Interviewer: A glutamate on a strand of the target, a riboflavin kinase from Devosia, meets the start of our minibinder's first helix.

The target sequence is MPFPTLPDPGAELVISGSVVHGEKRGRALGFPTANIALALGNPFPPEGVYCSVARFSHRDTLYGATVSVGTNPTFPDIASIRVEAHIHDLDELLYGFGAELRLLRRLRDMRRFTSVEALIAQMESDVRQSRQLLVDRVPGRLSPGQG

The starting binder is QGIYLSLSFLLYLYKNSNFEEMKEYAEEYLEEEGIPVKEIYKKDNHFYIEFPDGEKLSLKIKEQ

Modelled complex:
Amino acid sequence: MPFPTLPDPGAELVISGSVVHGEKRGRALGFPTANIALALGNPFPPEGVYCSVARFSHRDTLYGATVSVGTNPTFPDIASIRVEAHIHDLDELLYGFGAELRLLRRLRDMRRFTSVEALIAQMESDVRQSRQLLVDRVPGRLSPGQG
Amino acid sequence: QGIYLSLSFLLYLYKNSNFEEMKEYAEEYLEEEGIPVKEIYKKDNHFYIEFPDGEKLSLKIKEQ
């Protein structure tokens, strides 16, 4: 199933990997997050926060997502890239499933916060922006091949 | 060098109201990530992580 595109598409990137340990605590906080260990052979995603679409190996449903990509310039290999995806409208444990993400639009640079409250406010803004960009672009439960 | 704290970690701290549990979790996370820390402490109902360069991350501790 092809991923949707945005009206003003930039350089879009598809990355894949597996959902790894740590997401259970993020889900318990009302922001379900998936930590993605990127597979070898992926392109190196630039650092940033992205409006994205996600697909998981156990079903064909596409989900809107807000994805944070963090890099470590001291160890610039793909295994050191931190990918954390907030999956919109999903309340489910994803441990061990494969994940495929299309990074549709870079919303902003990563930044350090001096308070967790400021980070959460920024996250809520990122999610609102992502949802706006994805309006009528993520059909939810449609199977692969719909278009 | 831009090392960013995990979103899952920060959200866990945000929802927690027990300083000792938060401190223990933070110590484990920072050790696993290899991130040096100067001190983790509570002051004025706030949780703080202070790093060796003097930067701090703060969070108001929620009351139970």

How does the binder sit there?

Designer: That glutamate is Glu84, and it hydrogen-bonds to binder Ser6 and the backbone of Leu7. The binder's first helix lies against target Val116, Leu119, Ile120 and Met123, while its third strand pairs with the backbone at Thr114 and Val116. All structures and outcomes here are model predictions, untested by experiment.

Interviewer: What does the swap S8K do in the first helix?

Designer: It is predicted to impair binding severely. Binder Ser8 hydrogen-bonds to target Thr33, whereas the lysine variant finds no reliable placement. The longer chain may not fit in this setting.

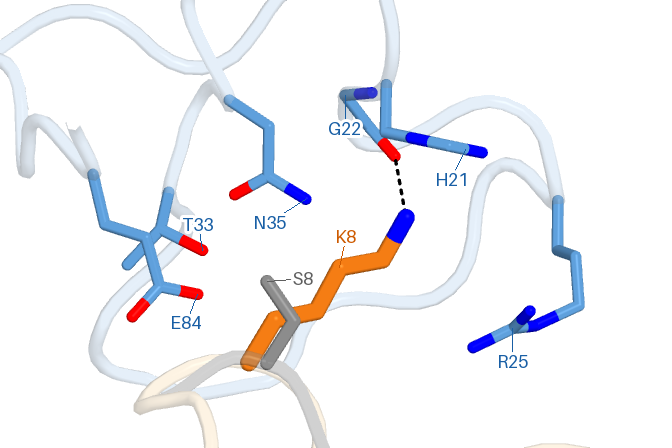
S8K near target Thr33, Asn35 and Glu84, with the old side chain gray, the new one orange and target residues blue, as in all close-ups. Dashes in these pictures mark polar contacts in a single prediction; only those that persist from model to model count as bonds in the text.

Interviewer: And Y12L with S58Y?

Designer: Expected affinity falls sharply. Binder Tyr12 rests against target Arg25, and Ser58 makes the strand pairing with Thr114 and Val116. The variant's docking is uncertain, and either swap could be responsible.

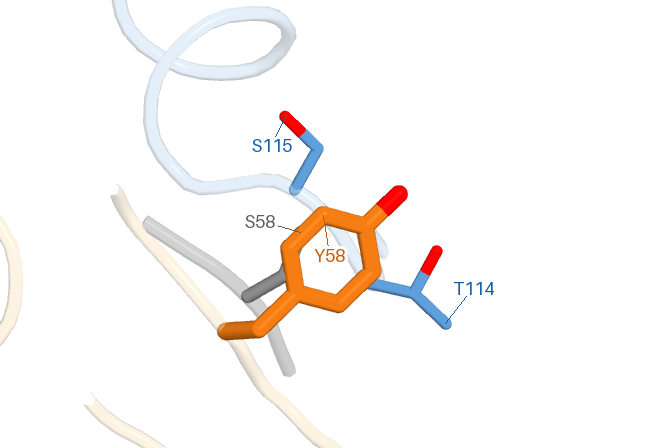
S58Y beside target Thr114 and Ser115.

Interviewer: How about L11I and Y29N, one in each helix?

Designer: They are predicted to impair binding greatly. Binder Leu11 nestles against target Phe31 and Ile120, while Tyr29 only grazes Arg82. Isoleucine's branching near the backbone might spoil the fit, but without a dependable complex that is a guess.

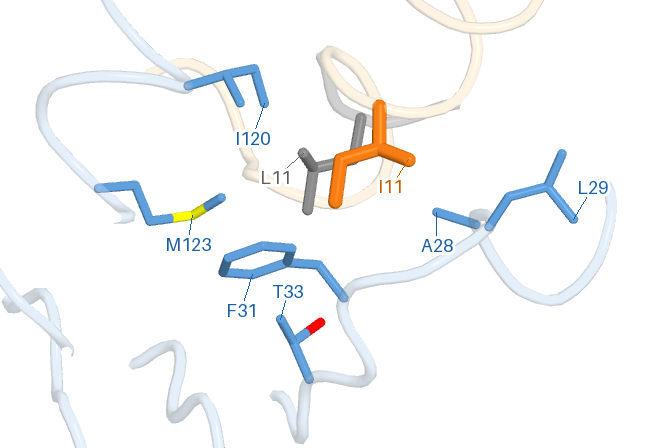
L11I among target Leu29, Phe31, Ile120 and Met123.

Interviewer: What about L10A with L13M, both in the first helix?

Designer: This pair is expected to enhance affinity and becomes the working design. Binder Leu10 lies against target Val116, whereas Ala10 reaches Leu119. Position 13 has no lasting contact either way. Binder Ile3 gains a backbone bond to target Phe113, and Ser8 replaces Ser6 in bonding to Glu84. I infer that the smaller residue lets the helix settle differently, though the swaps come together.

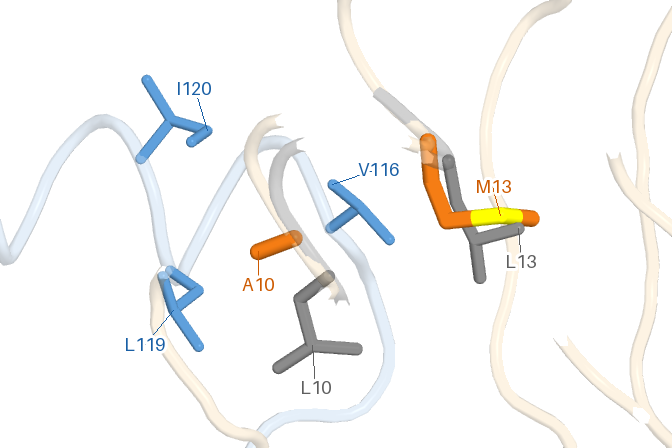
L10A and L13M with target Val116, Leu119 and Ile120.

Interviewer: What follows from adding Y12I and S58T?

Designer: Predicted binding is essentially unchanged, so neither is kept. Binder Tyr12, now against target Leu29, becomes an isoleucine that merely brushes Gly26. Thr58 preserves the strand pairing and adds contact with target Ser115. The effects could be small or could cancel.

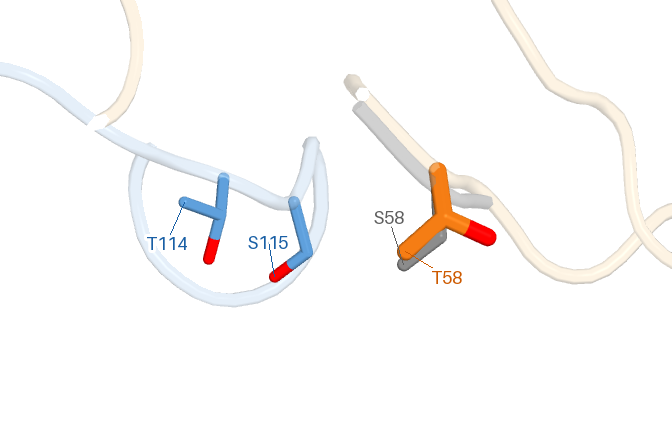
S58T beside target Thr114 and Ser115.

Interviewer: Suppose S8K is combined with L57F.

Designer: That is expected to reduce affinity drastically. In the working design, binder Ser8 bonds to target Glu84, and Leu57 lies along Thr114, Ser115 and Val116. The variant has no credible docked arrangement, so I cannot divide the blame.

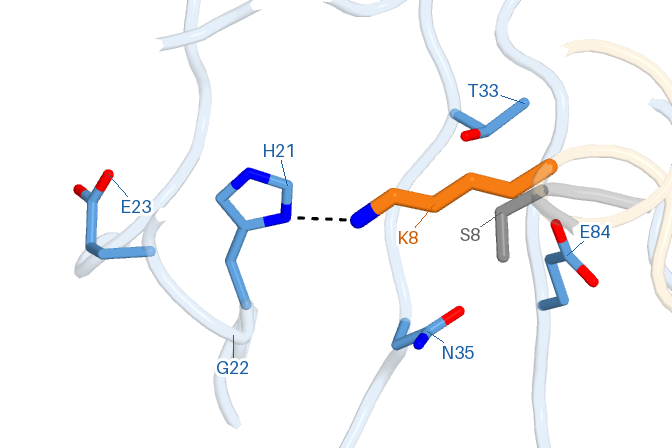
S8K near target Glu23, Thr33, Asn35 and Glu84.

Interviewer: And A10L, restoring the leucine?

Designer: It is predicted to impair binding heavily. Binder Ala10 tucks against target Leu119, and with leucine the binder no longer docks convincingly. Since Met13 stays, this trial isolates position 10 and suggests that a small side chain suits it.

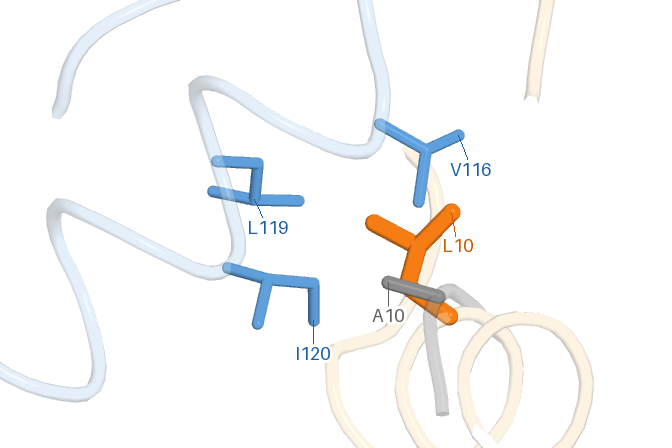
A10L facing target Val116, Leu119 and Ile120.

Interviewer: What happens with S8K and S58T together?

Designer: They are predicted to improve binding, and both join the working design. Binder Lys8 gives up serine's side-chain bond to target Glu84, keeps the backbone one, and reaches Asn35. Thr58 maintains the strand pairing. Lysine fares badly in the earlier trials, so its value seems to depend on the rest of the binder, and neither swap earns the credit alone.

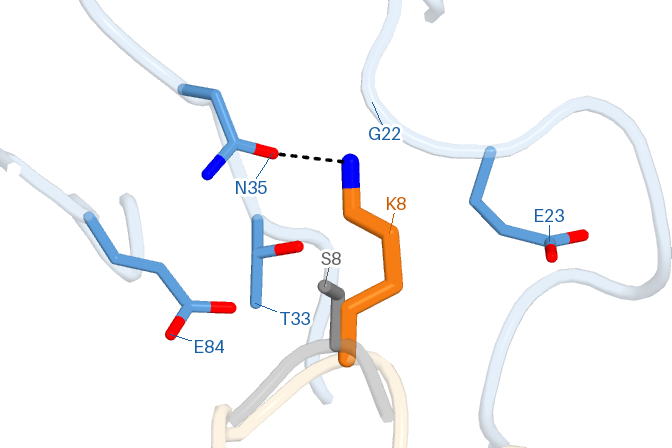
S8K near target Gly22, Glu23, Asn35 and Glu84.

Interviewer: What does L7F do next door?

Designer: It is expected to enhance affinity, and it is carried forward. Binder Leu7 touches target Thr33, His86 and Met123. Phe7 leaves Thr33, keeps the others along with the backbone bond to Glu84, and spreads over Thr66, Ser68 and Glu84. The broad ring probably fills this hollow between strands and helix more completely.

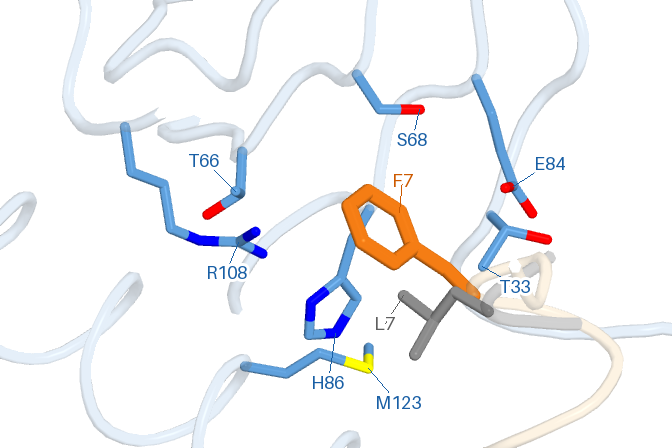
L7F among target Thr66, Ser68, Glu84, His86 and Met123.

Interviewer: How do Q1E and A10L fare?

Designer: Predicted binding suffers badly, with no trustworthy complex. Binder Gln1 only skims target Arg112 and Thr114, while Ala10 now sits against both Leu119 and Ile120. Crowding by leucine would fit the earlier trial, although Glu1 may contribute.

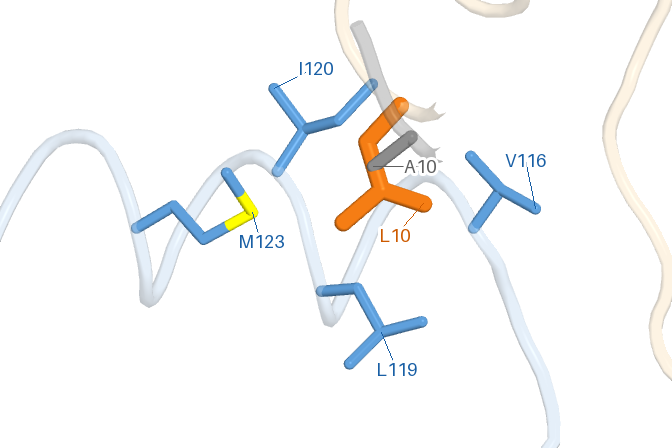
A10L facing target Val116, Leu119, Ile120 and Met123.

Interviewer: And E33Y, in the second helix?

Designer: A large reduction in affinity is expected. Binder Glu33 forms a salt bridge with target Arg82. Tyrosine still touches and hydrogen-bonds to that arginine, but has no charge to offer, which likely matters. The backbone bond from binder Ile3 to target Phe113 also disappears.

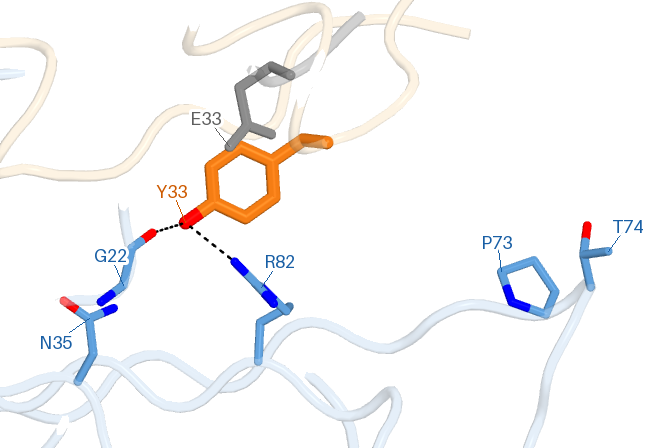
E33Y near target Pro73, Thr74 and Arg82.

Interviewer: What about Y14M, back in the first helix?

Designer: It is predicted to impair binding. Binder Tyr14 leans on target Ile120, and methionine reaches Val116 and Glu117 as well. Elsewhere, binder Leu11 loses target Pro32 and Met13 loses Val116. A rigid ring may suit this surface better, but the contacts don't settle it.

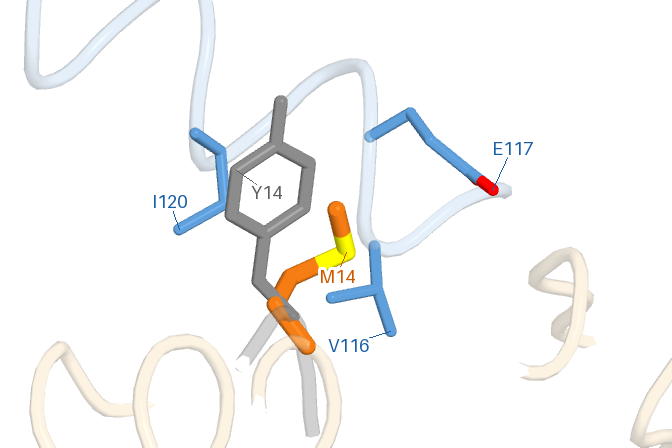
Y14M beside target Val116, Glu117 and Ile120.

Interviewer: Take Y4S in the opening loop with K60R in the third strand.

Designer: Together they are expected to reduce affinity. Binder Tyr4 covers target Met110, Arg111 and Arg112, which serine scarcely reaches. Arg60 keeps lysine's backbone bond to target Glu117. Losing the ring is the likelier cause, though it isn't isolated.

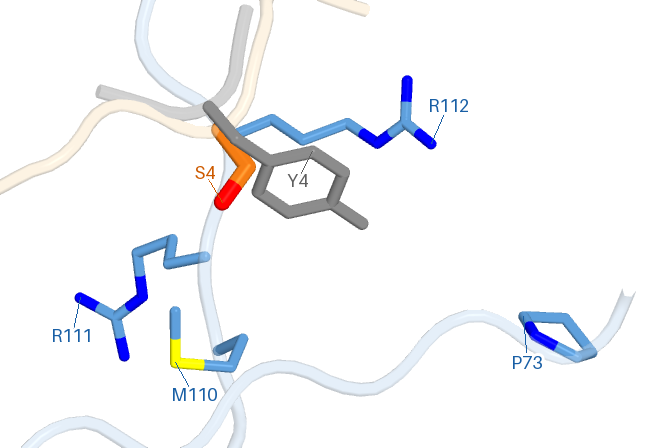
Y4S beside target Met110, Arg111 and Arg112.

Interviewer: What comes of S6E, just before the helix?

Designer: Predicted affinity goes down. Binder Ser6 now makes only glancing contact with target Glu84 and Leu119. Glutamate gains a hydrogen bond to Asn35 but presses its negative charge against Glu84, and that repulsion plausibly outweighs the gain.

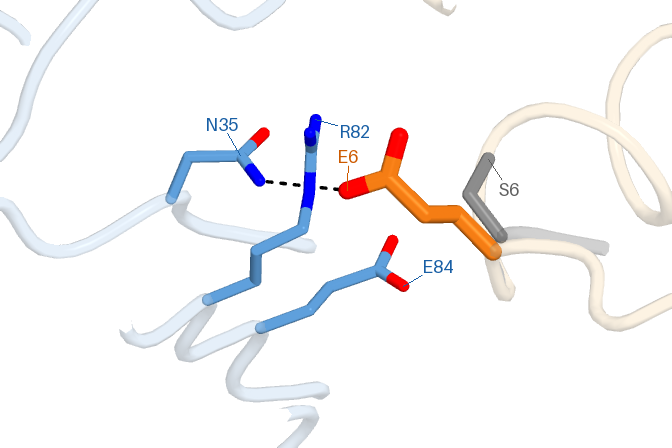
S6E near target Asn35, Arg82 and Glu84.

Interviewer: And I3L with K56D?

Designer: These are predicted to impair binding. Binder Ile3 has a backbone bond to target Phe113, which Leu3 gives up for contact with Arg112. Position 56 hardly meets the target as either residue. The lost bond may explain the result, but the charge reversal could matter too.

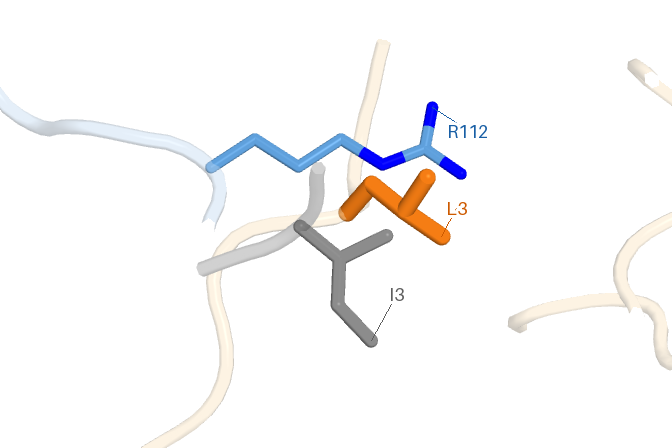
I3L near target Arg112, with the old binder laid onto the new pose.

Interviewer: What about E33P in the second helix and I35Y in the loop after it?

Designer: They are expected to reduce affinity greatly. Proline removes the binder's salt bridge to target Arg82 and may distort the helix, while position 35 has no persistent contact before or after. New polar contacts from binder Glu28 and Glu31 to the target loop at Lys24 and Arg25 apparently cannot compensate.

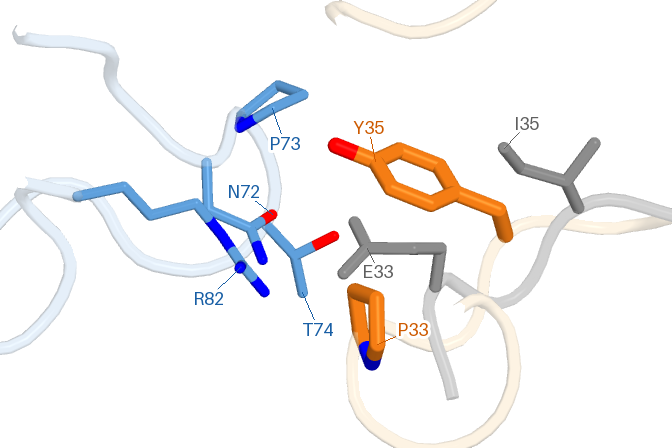
E33P and I35Y with target Asn72, Pro73, Thr74 and Arg82.

Interviewer: How does E28K do with I35G?

Designer: The pair is predicted to impair binding severely, leaving the binder's position unresolved. Binder Glu28 forms a salt bridge with target Arg27, so lysine would bring like charges together. Ile35 stays clear of the target, but glycine there might loosen the binder's fold.

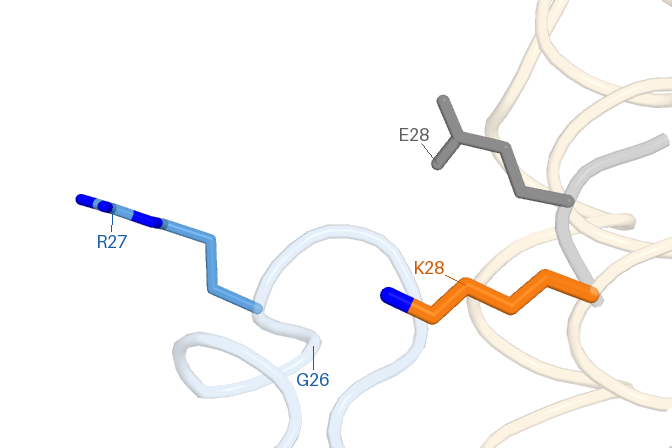
E28K near target Gly26 and Arg27.

Interviewer: And Q1E with F9K?

Designer: Expected affinity drops steeply, again without a reliable complex. Binder Gln1 is marginal to the interface and Phe9 only brushes target Val116, so their contacts explain little. Phe9 may support the binder's own core, where lysine would fit poorly. Both trials containing Q1E go badly, however, so it cannot be cleared.

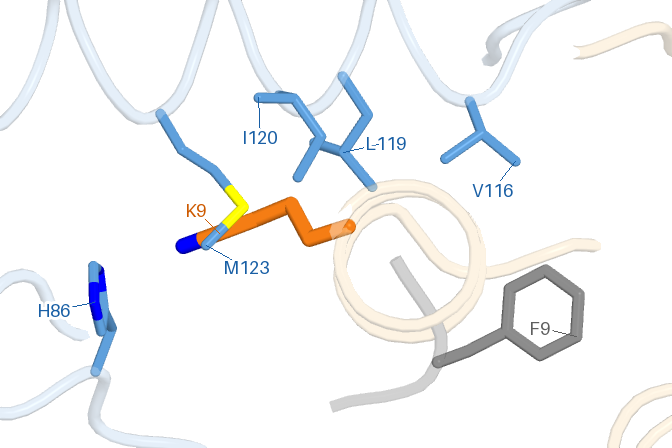
F9K near target His86, Val116, Leu119, Ile120 and Met123, with the variant laid onto the earlier design's pose.

Interviewer: Which design is best overall?

Designer: The working design carrying L7F, S8K, L10A, L13M and S58T. It has a confidently modelled interface and is predicted to bind far better than the start.

Its sequence is QGIYLSFKFALYMYKNSNFEEMKEYAEEYLEEEGIPVKEIYKKDNHFYIEFPDGEKLTLKIKEQ

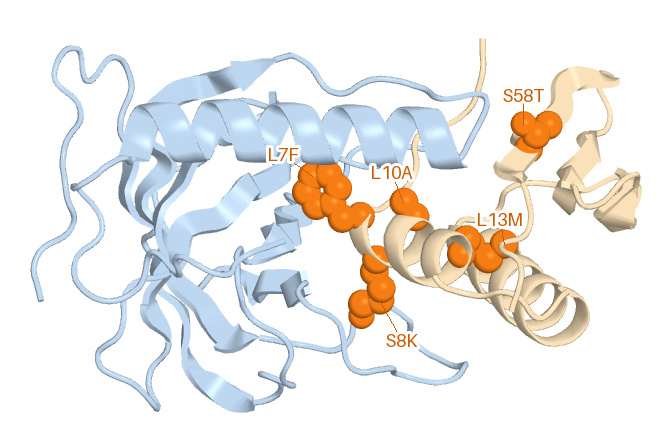
The final complex, with the target pale blue, the binder pale orange and side chains that differ from the start as orange spheres.

Interviewer: So what does this target want from a binder?

Designer: The predictions favor a closely fitted helix, with an aromatic ring at binder position 7 against target His86 and Met123, and a small residue at 10 against Leu119 and Ile120. Leu11 and Tyr14 extend that nonpolar face, and Tyr4 covers the target loop from Met110 to Arg112. Binder Lys8 ends up reaching target Glu23 and Tyr95, but is favored only in the setting that includes Ala10 and Thr58.

Backbone bonds anchor the arrangement: binder 7 and 8 to target Glu84, 3 to Phe113, 58 to Thr114 and Val116, and 60 to Glu117. Serine or threonine at 58 preserves that pairing. At the rim, the predictions favor acidic residues at binder 28 and 33, opposite target Arg27 and Arg82. They argue against bulk at 10, a negative charge at 6 beside Glu84, giving up the ring at 14 and probably at 4, and trading away those salt bridges.